Designing a minibinder against a cupin domain protein

The target is (S)-ureidoglycine aminohydrolase cupin domain-containing protein.

Target sequence: MVARRTRSQVQVQASSAKAAMKIVVQRNPAEDVLKAKGVRSWPTWGCGVSKFPWTYQENETCYVLEGDVIVTPNGGEPVQIKAGDMATFPAGMSCTWDVKAPINKHYNFH

Starting binder: QVLFVDKGGLTFQIALDENGRVNQQFIRVKGVKVLSTYNYVDDEGRNIIEITFKLKGDKTLRIVVDATLSLEEIAEEIARRIKEFLKSQ

Predicted structure:
């Protein structure tokens, strides 16, 4: 069954997977939003100016404390994410991270 | 890919990136909370992982390791540092 999907099922599933791989950004969410999600209790991660490929193994929601990054999904449009932004990256998405200013963010895999 | 490594009586969960290098956002030690991780290149061009753990009470431990070390070498160094810290308490 899994390896024997029809061409139309495979085409539909591939199309759905591409359509579902979008970065969702919420600009400057209010503190009540952060508190409700427990964002500030999540671990942090950061790095300096750099550029690297990345593939998400799990969904990730992050809240950027400092920095500026442009994340470009493979075959997609670049998305700028910077201090004060909350972003969610879907599992399975391959992208390029282009860190423009040293970044520090809370993150949570889900 | 997430791998499990046992070193120094601790169990680590460490992910590798597409190039087989340690994913610096995904280093976990069972029973030990990670507070932060920071990746940088030092003045000598070495890739550095700086990880801060929360240990019992309100004590914290900051560990600095060379990111180019193998997964097992990184786990071993972290285990050594945690053990030293707990012994000094």
């Amino acid at each position: 069954m899994v390896a024997r999907r029809t061409r139309s099922q495979v085409q539909v599933q591939a199309s759905s997977a591409k359509a579902a791989m979008k970065i969702v950004v919420q600009r400057n969410p209010a503190e009540d939003v952060l508190k409700a999600k427990g964002v500030r209790s999540w671990p942090t991660w950061g790095c300096g100016v750099s550029k690297f490929p990345w593939t998400y193994q799990e969904n990730e929601t992050c809240y950027v404390l400092e920095g500026d990054v442009i994340v470009t999904p493979n075959g997609g449009e670049p998305v700028q994410i910077k201090a004060g932004d909350m972003a969610t990256f879907p599992a399975g998405m391959s992208c390029t991270w282009d860190v423009k200013a040293p970044i520090n963010k809370h993150y949570n895999f889900h | 890919q997430v791998l499990f490594v046992d070193k120094g009586g601790l169990t680590f969960q460490i992910a590798l990136d597409e190039n087989g290098r340690v994913n610096q956002q995904f280093i976990r030690v069972k029973g030990v909370k990670v507070l932060s991780t920071y990746n940088y290149v030092d003045d000598e061009g070495r890739n550095i992982i700086e990880i801060t753990f929360k240990l019992k009470g309100d004590k914290t431990l900051r560990i600095v390791v060379d990111a180019t070390l193998s997964l097992e070498e990184i786990a071993e160094e972290i285990a050594r540092r945690i053990k030293e810290f707990l012994k000094s308490q």

Every structure and binding outcome here is predicted by computation, and none has been measured.

1. What does R28→H/K33→Y do to the starting binder? It is strongly disfavored by the calculation. Binder R28, on strand 3, only grazes target F109 to begin with, as loop residue K33 does target S41. The variant cannot be placed reliably on the target, and such faint contacts do not explain why. The starting design remains the incumbent.

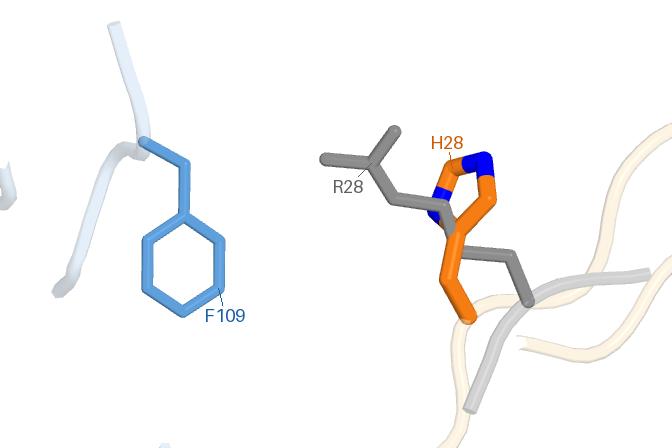
R28→H overlaid on the earlier pose near target F109, with the old side chain gray, the new one orange and the target blue. Only one of the repeated predictions is pictured each time, with dashes for its possible hydrogen bonds; the text goes by what most predictions agree on, which may be fewer bonds.

2. How about three smaller side chains, K33→S/Y38→A/N39→S? This variant is predicted to bind far worse and is dropped. On the incumbent's strand 4, Y38 rests against target G46 and C47, while N39 hydrogen-bonds to target W45 and pairs backbones with G46. No dependable binding arrangement emerges after the swaps. Trimming those side chains may undermine the strand pairing, though K33→S could contribute too.

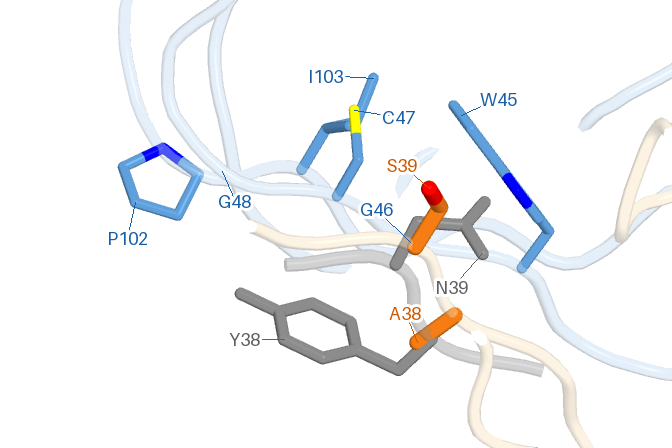
Y38→A/N39→S overlaid on the earlier pose, near target W45, G46, C47 and G48.

3. Does A15→S/F26→M make a difference? It is predicted to be helpful, and the variant becomes the incumbent. On strand 2, binder A15 has no consistent partner, whereas S15 lies against target W54 and hydrogen-bonds to the backbone of P53. M26 keeps the phenylalanine's contact with target F109. The binder shifts, losing the hydrogen bond from E18 to target T55, but Q13 now reaches target W54 and the T55 backbone, and N23 bonds to target S50. The benefit may come from this broader resettling.

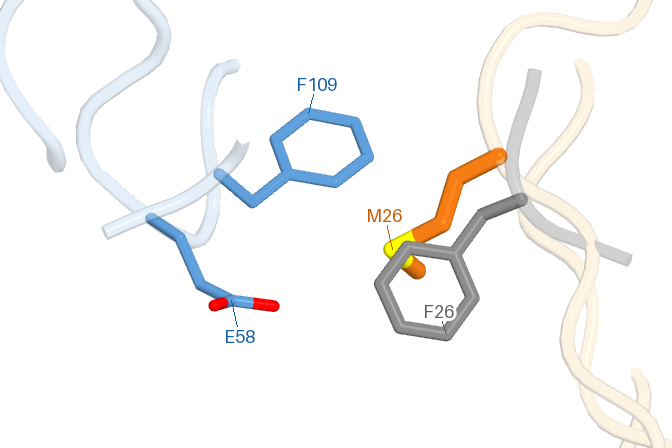
F26→M, with target E58 and F109.

4. What if polar groups come off, with S15→A/N23→L/Q24→A? The calculation favors this, and all three swaps carry forward. Hydrogen bonds from binder S15, N23 and Q24 to target P53, S50 and W45, respectively, give way to nonpolar contacts. A15 nestles against target F52, P53 and W54, while on strand 3, L23 meets F52 and A24 meets W45 and F52. Binder V2 and F4 also reach target P53 and T55, and the Q25 backbone bonds to W45, although M26 leaves F109. This aromatic patch plausibly suits a hydrocarbon covering, since burying polar groups means stripping away their water.

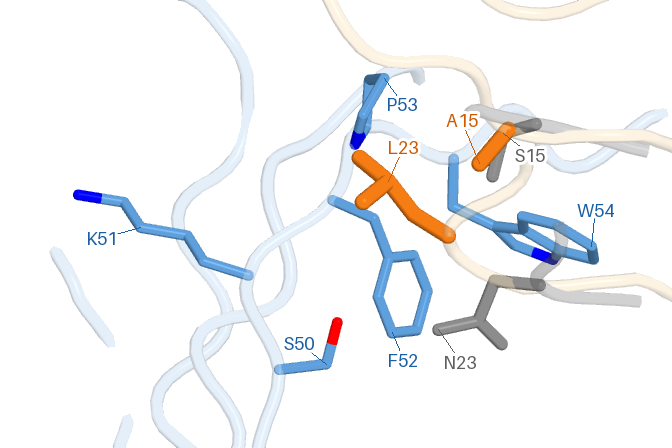
N23→L/S15→A with target S50 through W54, the old binder overlaid on the new pose.

5. Where does Q13→P/A15→T/L35→F lead? To much worse predicted binding, so the incumbent stays. Binder Q13 contacts target W54 and bonds to the T55 backbone; proline merely brushes W54 and, lacking a backbone NH, generally suits strands poorly. T15 keeps alanine's contacts and adds a bond to the target's P53 backbone, while F35 preserves the backbone pairing with T44. Binder V2 and F4 lose target P53 and T55. A distorted strand 2 is a reasonable suspicion, but proline is not tested alone.

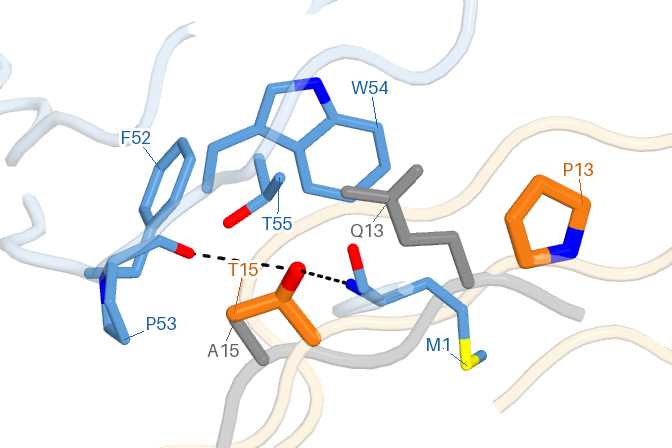
A15→T/Q13→P, with target F52, P53, W54 and T55.

6. How does strand 4 respond to Y38→W/N39→D? The pair is predicted to be very harmful and is set aside. The binder shifts, and the larger ring at 38 touches target G46 and N104 instead of G46 and C47. D39 still pairs with target G46 and gains a bond to W45, but gives up the G48 pairing, the additional bond to G46 and the C47 contact. The original residues seem to seat this strand more fully along the target.

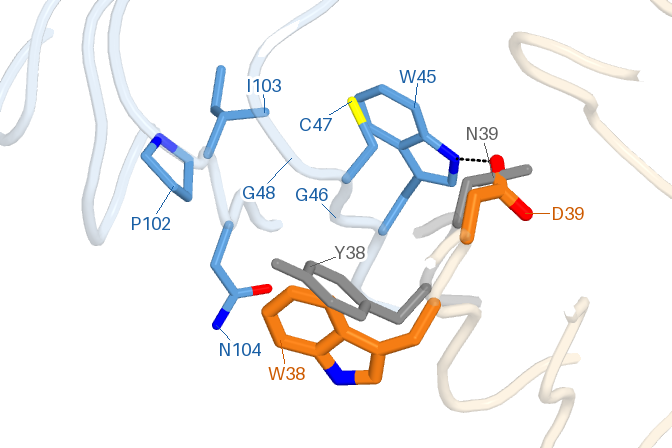
N39→D/Y38→W, with target W45 through G48 and N104.

7. What comes of Q13→M/Q25→M/R28→H? Together the swaps are predicted to be harmless but no improvement, leaving the incumbent in place. Binder M13 keeps target W54 and trades the T55 hydrogen bond for contact with F109. Position 25 still bonds to target W45 through its backbone. H28 loses both arginine's salt bridge to target E58 and its contact with F109. In the shifted pose M26 also reaches F109, so new nonpolar contacts may offset the lost polar ones.

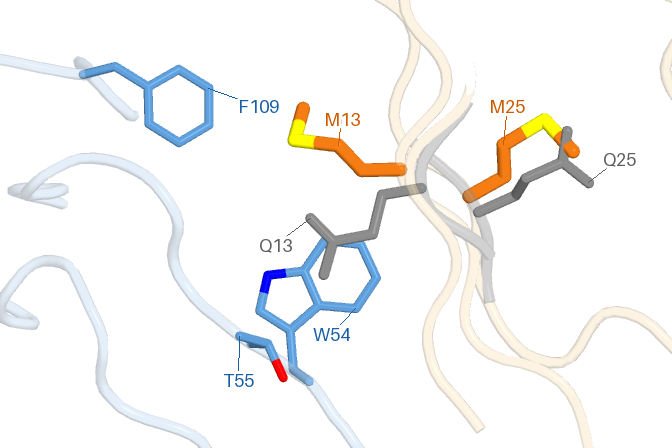
Q13→M/Q25→M, with target W54, T55 and F109.

8. And M26→S/R28→Q/S36→A? The calculation heavily disfavors this variant, and it is discarded. In the incumbent, M26 lies among target W45, W54 and Y107, R28 engages E58 and F109, and S36 just skims T44. The variant has no trustworthy pose from which to read new contacts. Serine is probably too short and polar to replace methionine among those rings, and glutamine cannot form a salt bridge, though variant 7 shows that the bridge can be spared in some settings.

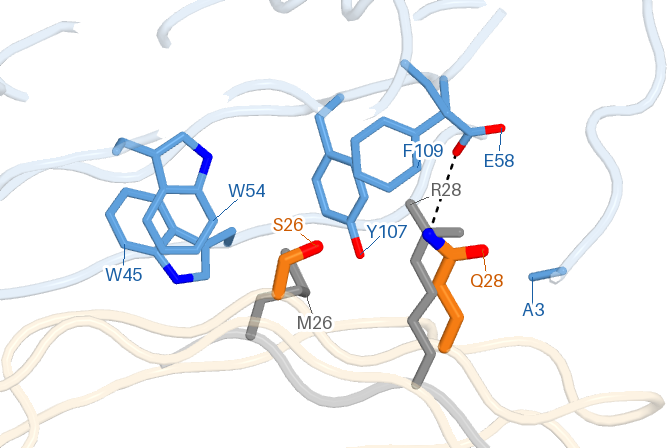
M26→S/R28→Q, with target W45, W54, E58, Y107 and F109.

9. What happens on the first two strands with V2→D/F4→I/A15→F? Binding is predicted to be far worse, and none of the swaps is kept. Binder D2 exchanges valine's contacts with target P53 and W54 for a hydrogen bond to T55. I4 retains target Q57 but loses T55. F15, despite its size, touches only target F52 and P53, whereas alanine also reaches W54. Added charge and bulk may both spoil the close fit around W54.

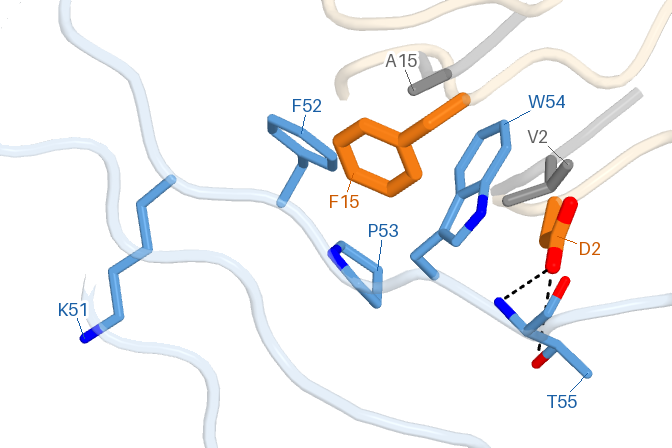
A15→F/V2→D, with target K51 through T55.

10. Does A79→S/K87→R, in the binder's helix, matter? The variant is predicted to bind better and takes over as incumbent. Neither position makes lasting contact with the target before or after, so the interface offers no explanation.

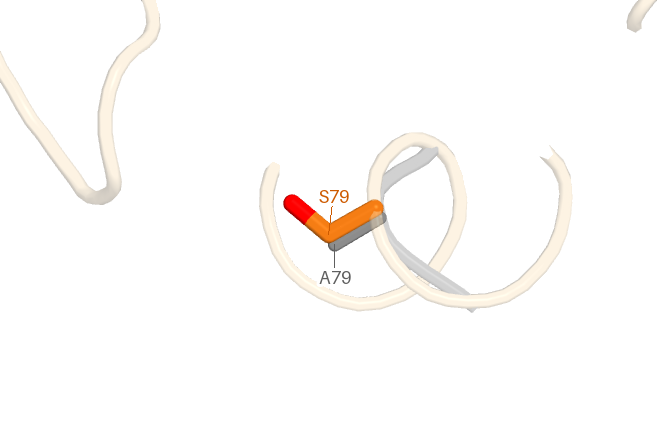
A79→S, with no target residue close enough to draw.

11. What about D6→N/G9→I? The calculation is essentially indifferent, and the incumbent is retained. Binder position 6, on strand 1, loses a charge and loop position 9 gains bulk, but neither engages the target in either form.

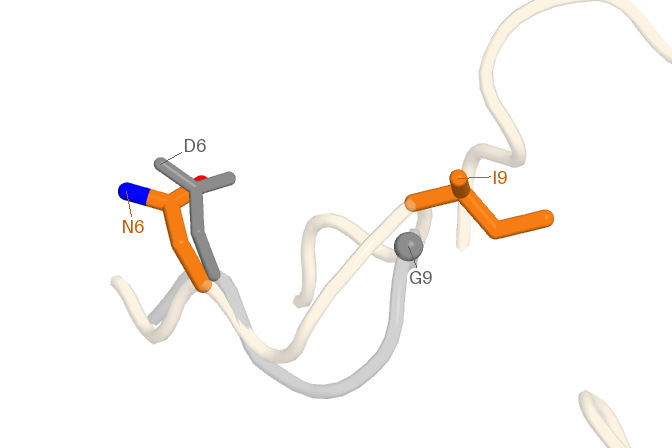
D6→N/G9→I, with no target residue within drawing range.

12. How does I51→A/E77→K fare? It is disfavored by the calculation and is not adopted. Binder positions 51, on strand 5, and 77, in the helix, stay off the interface. Elsewhere, M26 gains target F109 and N39 loses its additional bond to target G46. Shrinking an isoleucine or reversing a charge could disturb the binder's own fold, but that is conjecture.

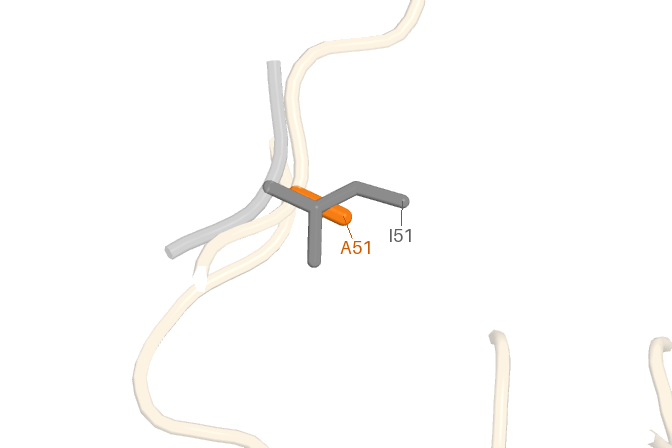
I51→A, with no target residue near enough to show.

13. What is the effect of L16→Y/L35→D? Predicted binding is about the same, so the incumbent stands. Binder position 16, on strand 2, loses a glancing contact with target P53. D35 pairs with target T44 just as leucine does, presumably because a bond between backbones asks little of the side chain. Nearby, binder L23 gains target S50, while V2 loses W54 and N39 loses C47 and its additional G46 bond, at no evident net cost.

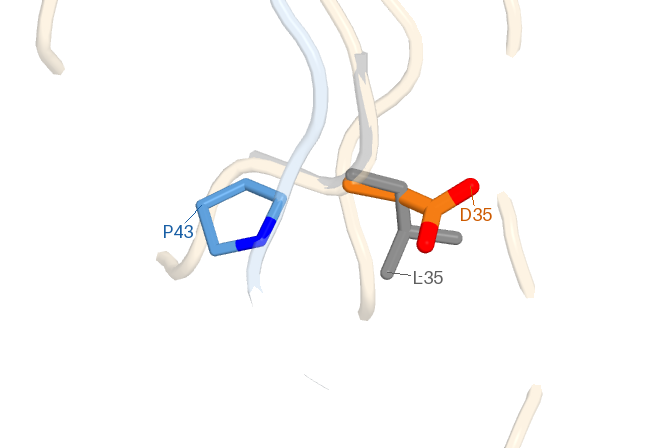
L35→D, with target P43.

14. What does V41→I/K54→E/T68→E bring? These swaps are predicted to be helpful, and all three join the incumbent. They sit on the binder's strand 4, strand 5 and a loop, respectively, without persistent target contacts before or after. The binder becomes more negative, but the contacts do not reveal why it gains.

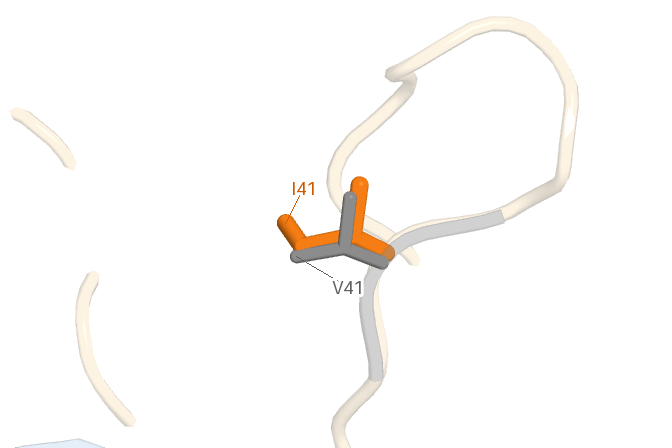
V41→I, with no target residue close enough to appear.

15. How does the calculation treat L16→A/A24→D? It disfavors the pair strongly, and the incumbent is unchanged. Binder A24 fits against target W45 and F52, whereas D24 hardly reaches W45. The binder moves, and V2 and F4 lose their hold on target P53, W54 and T55. A16 gives up only a faint P53 contact, a loss tolerated in variant 13, so a carboxylate beside the aromatic rings is the likelier cause.

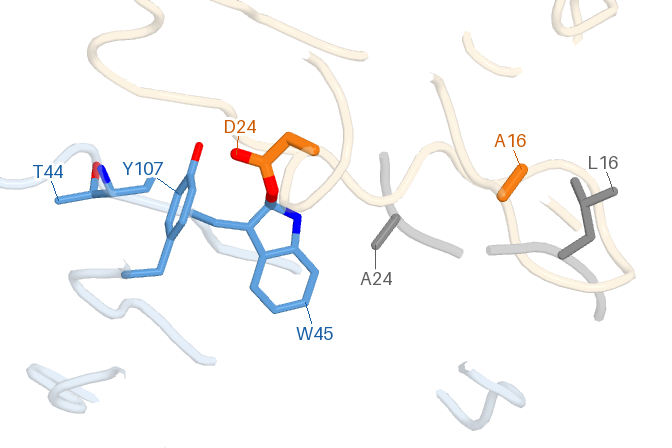
A24→D/L16→A with target T44, W45 and Y107, the old binder overlaid on the new pose.

16. What follows from Q1→M/F4→Y on strand 1? The variant is predicted to bind worse and is not kept. Binder position 1 only grazes target P53 either way. F4 touches target T55 and Q57, but Y4 keeps just Q57. Isoleucine loses the same contact in variant 9, suggesting that phenylalanine fits this spot better, although neither replacement is made alone.

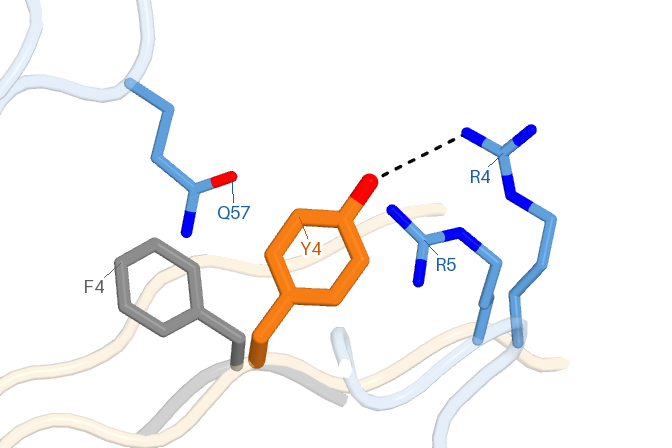
F4→Y with target R4, R5 and Q57, the old binder overlaid on the new pose.

The best design overall is variant 14, which is predicted to bind far better than the start and has a confidently modelled interface. It carries N23→L/Q24→A/F26→M/V41→I/K54→E/T68→E/A79→S/K87→R, with position 15 back at alanine.

Final binder: QVLFVDKGGLTFQIALDENGRVLAQMIRVKGVKVLSTYNYIDDEGRNIIEITFELKGDKTLRIVVDAELSLEEIAEEISRRIKEFLRSQ

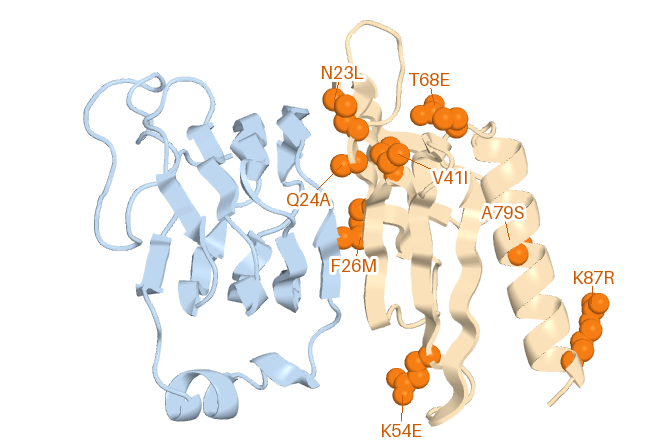
The final complex, with the target pale blue, the binder pale orange and side chains that differ from the start as orange spheres.

So what does this target want from a binder? The predictions favor a strand whose backbone pairs with target T44, G46 and G48, here through binder positions 35, 37 and 39. Position 35 accepts leucine or aspartate, while tyrosine at 38 and asparagine at 39 are preferred together over the replacements tried.

They also favor a nonpolar covering for target W45, F52, W54 and Y107: small alanines at binder 15 and 24, valine at 2, leucine at 23 and flexible methionine at 26. Around that patch, binder F4 lies on target T55 and Q57, Q13 bonds to the T55 backbone, and R28 pairs with E58, though nonpolar contacts may be able to stand in for those last two interactions.

The predictions disfavor variants that put aspartate at binder 2 or 24, proline at 13, a bulky ring at 15 or serine at 26, as well as those that replace F4 or K33. Swaps away from the interface can move predicted binding either way. Because every variant combines swaps, each preference at a single position remains an inference.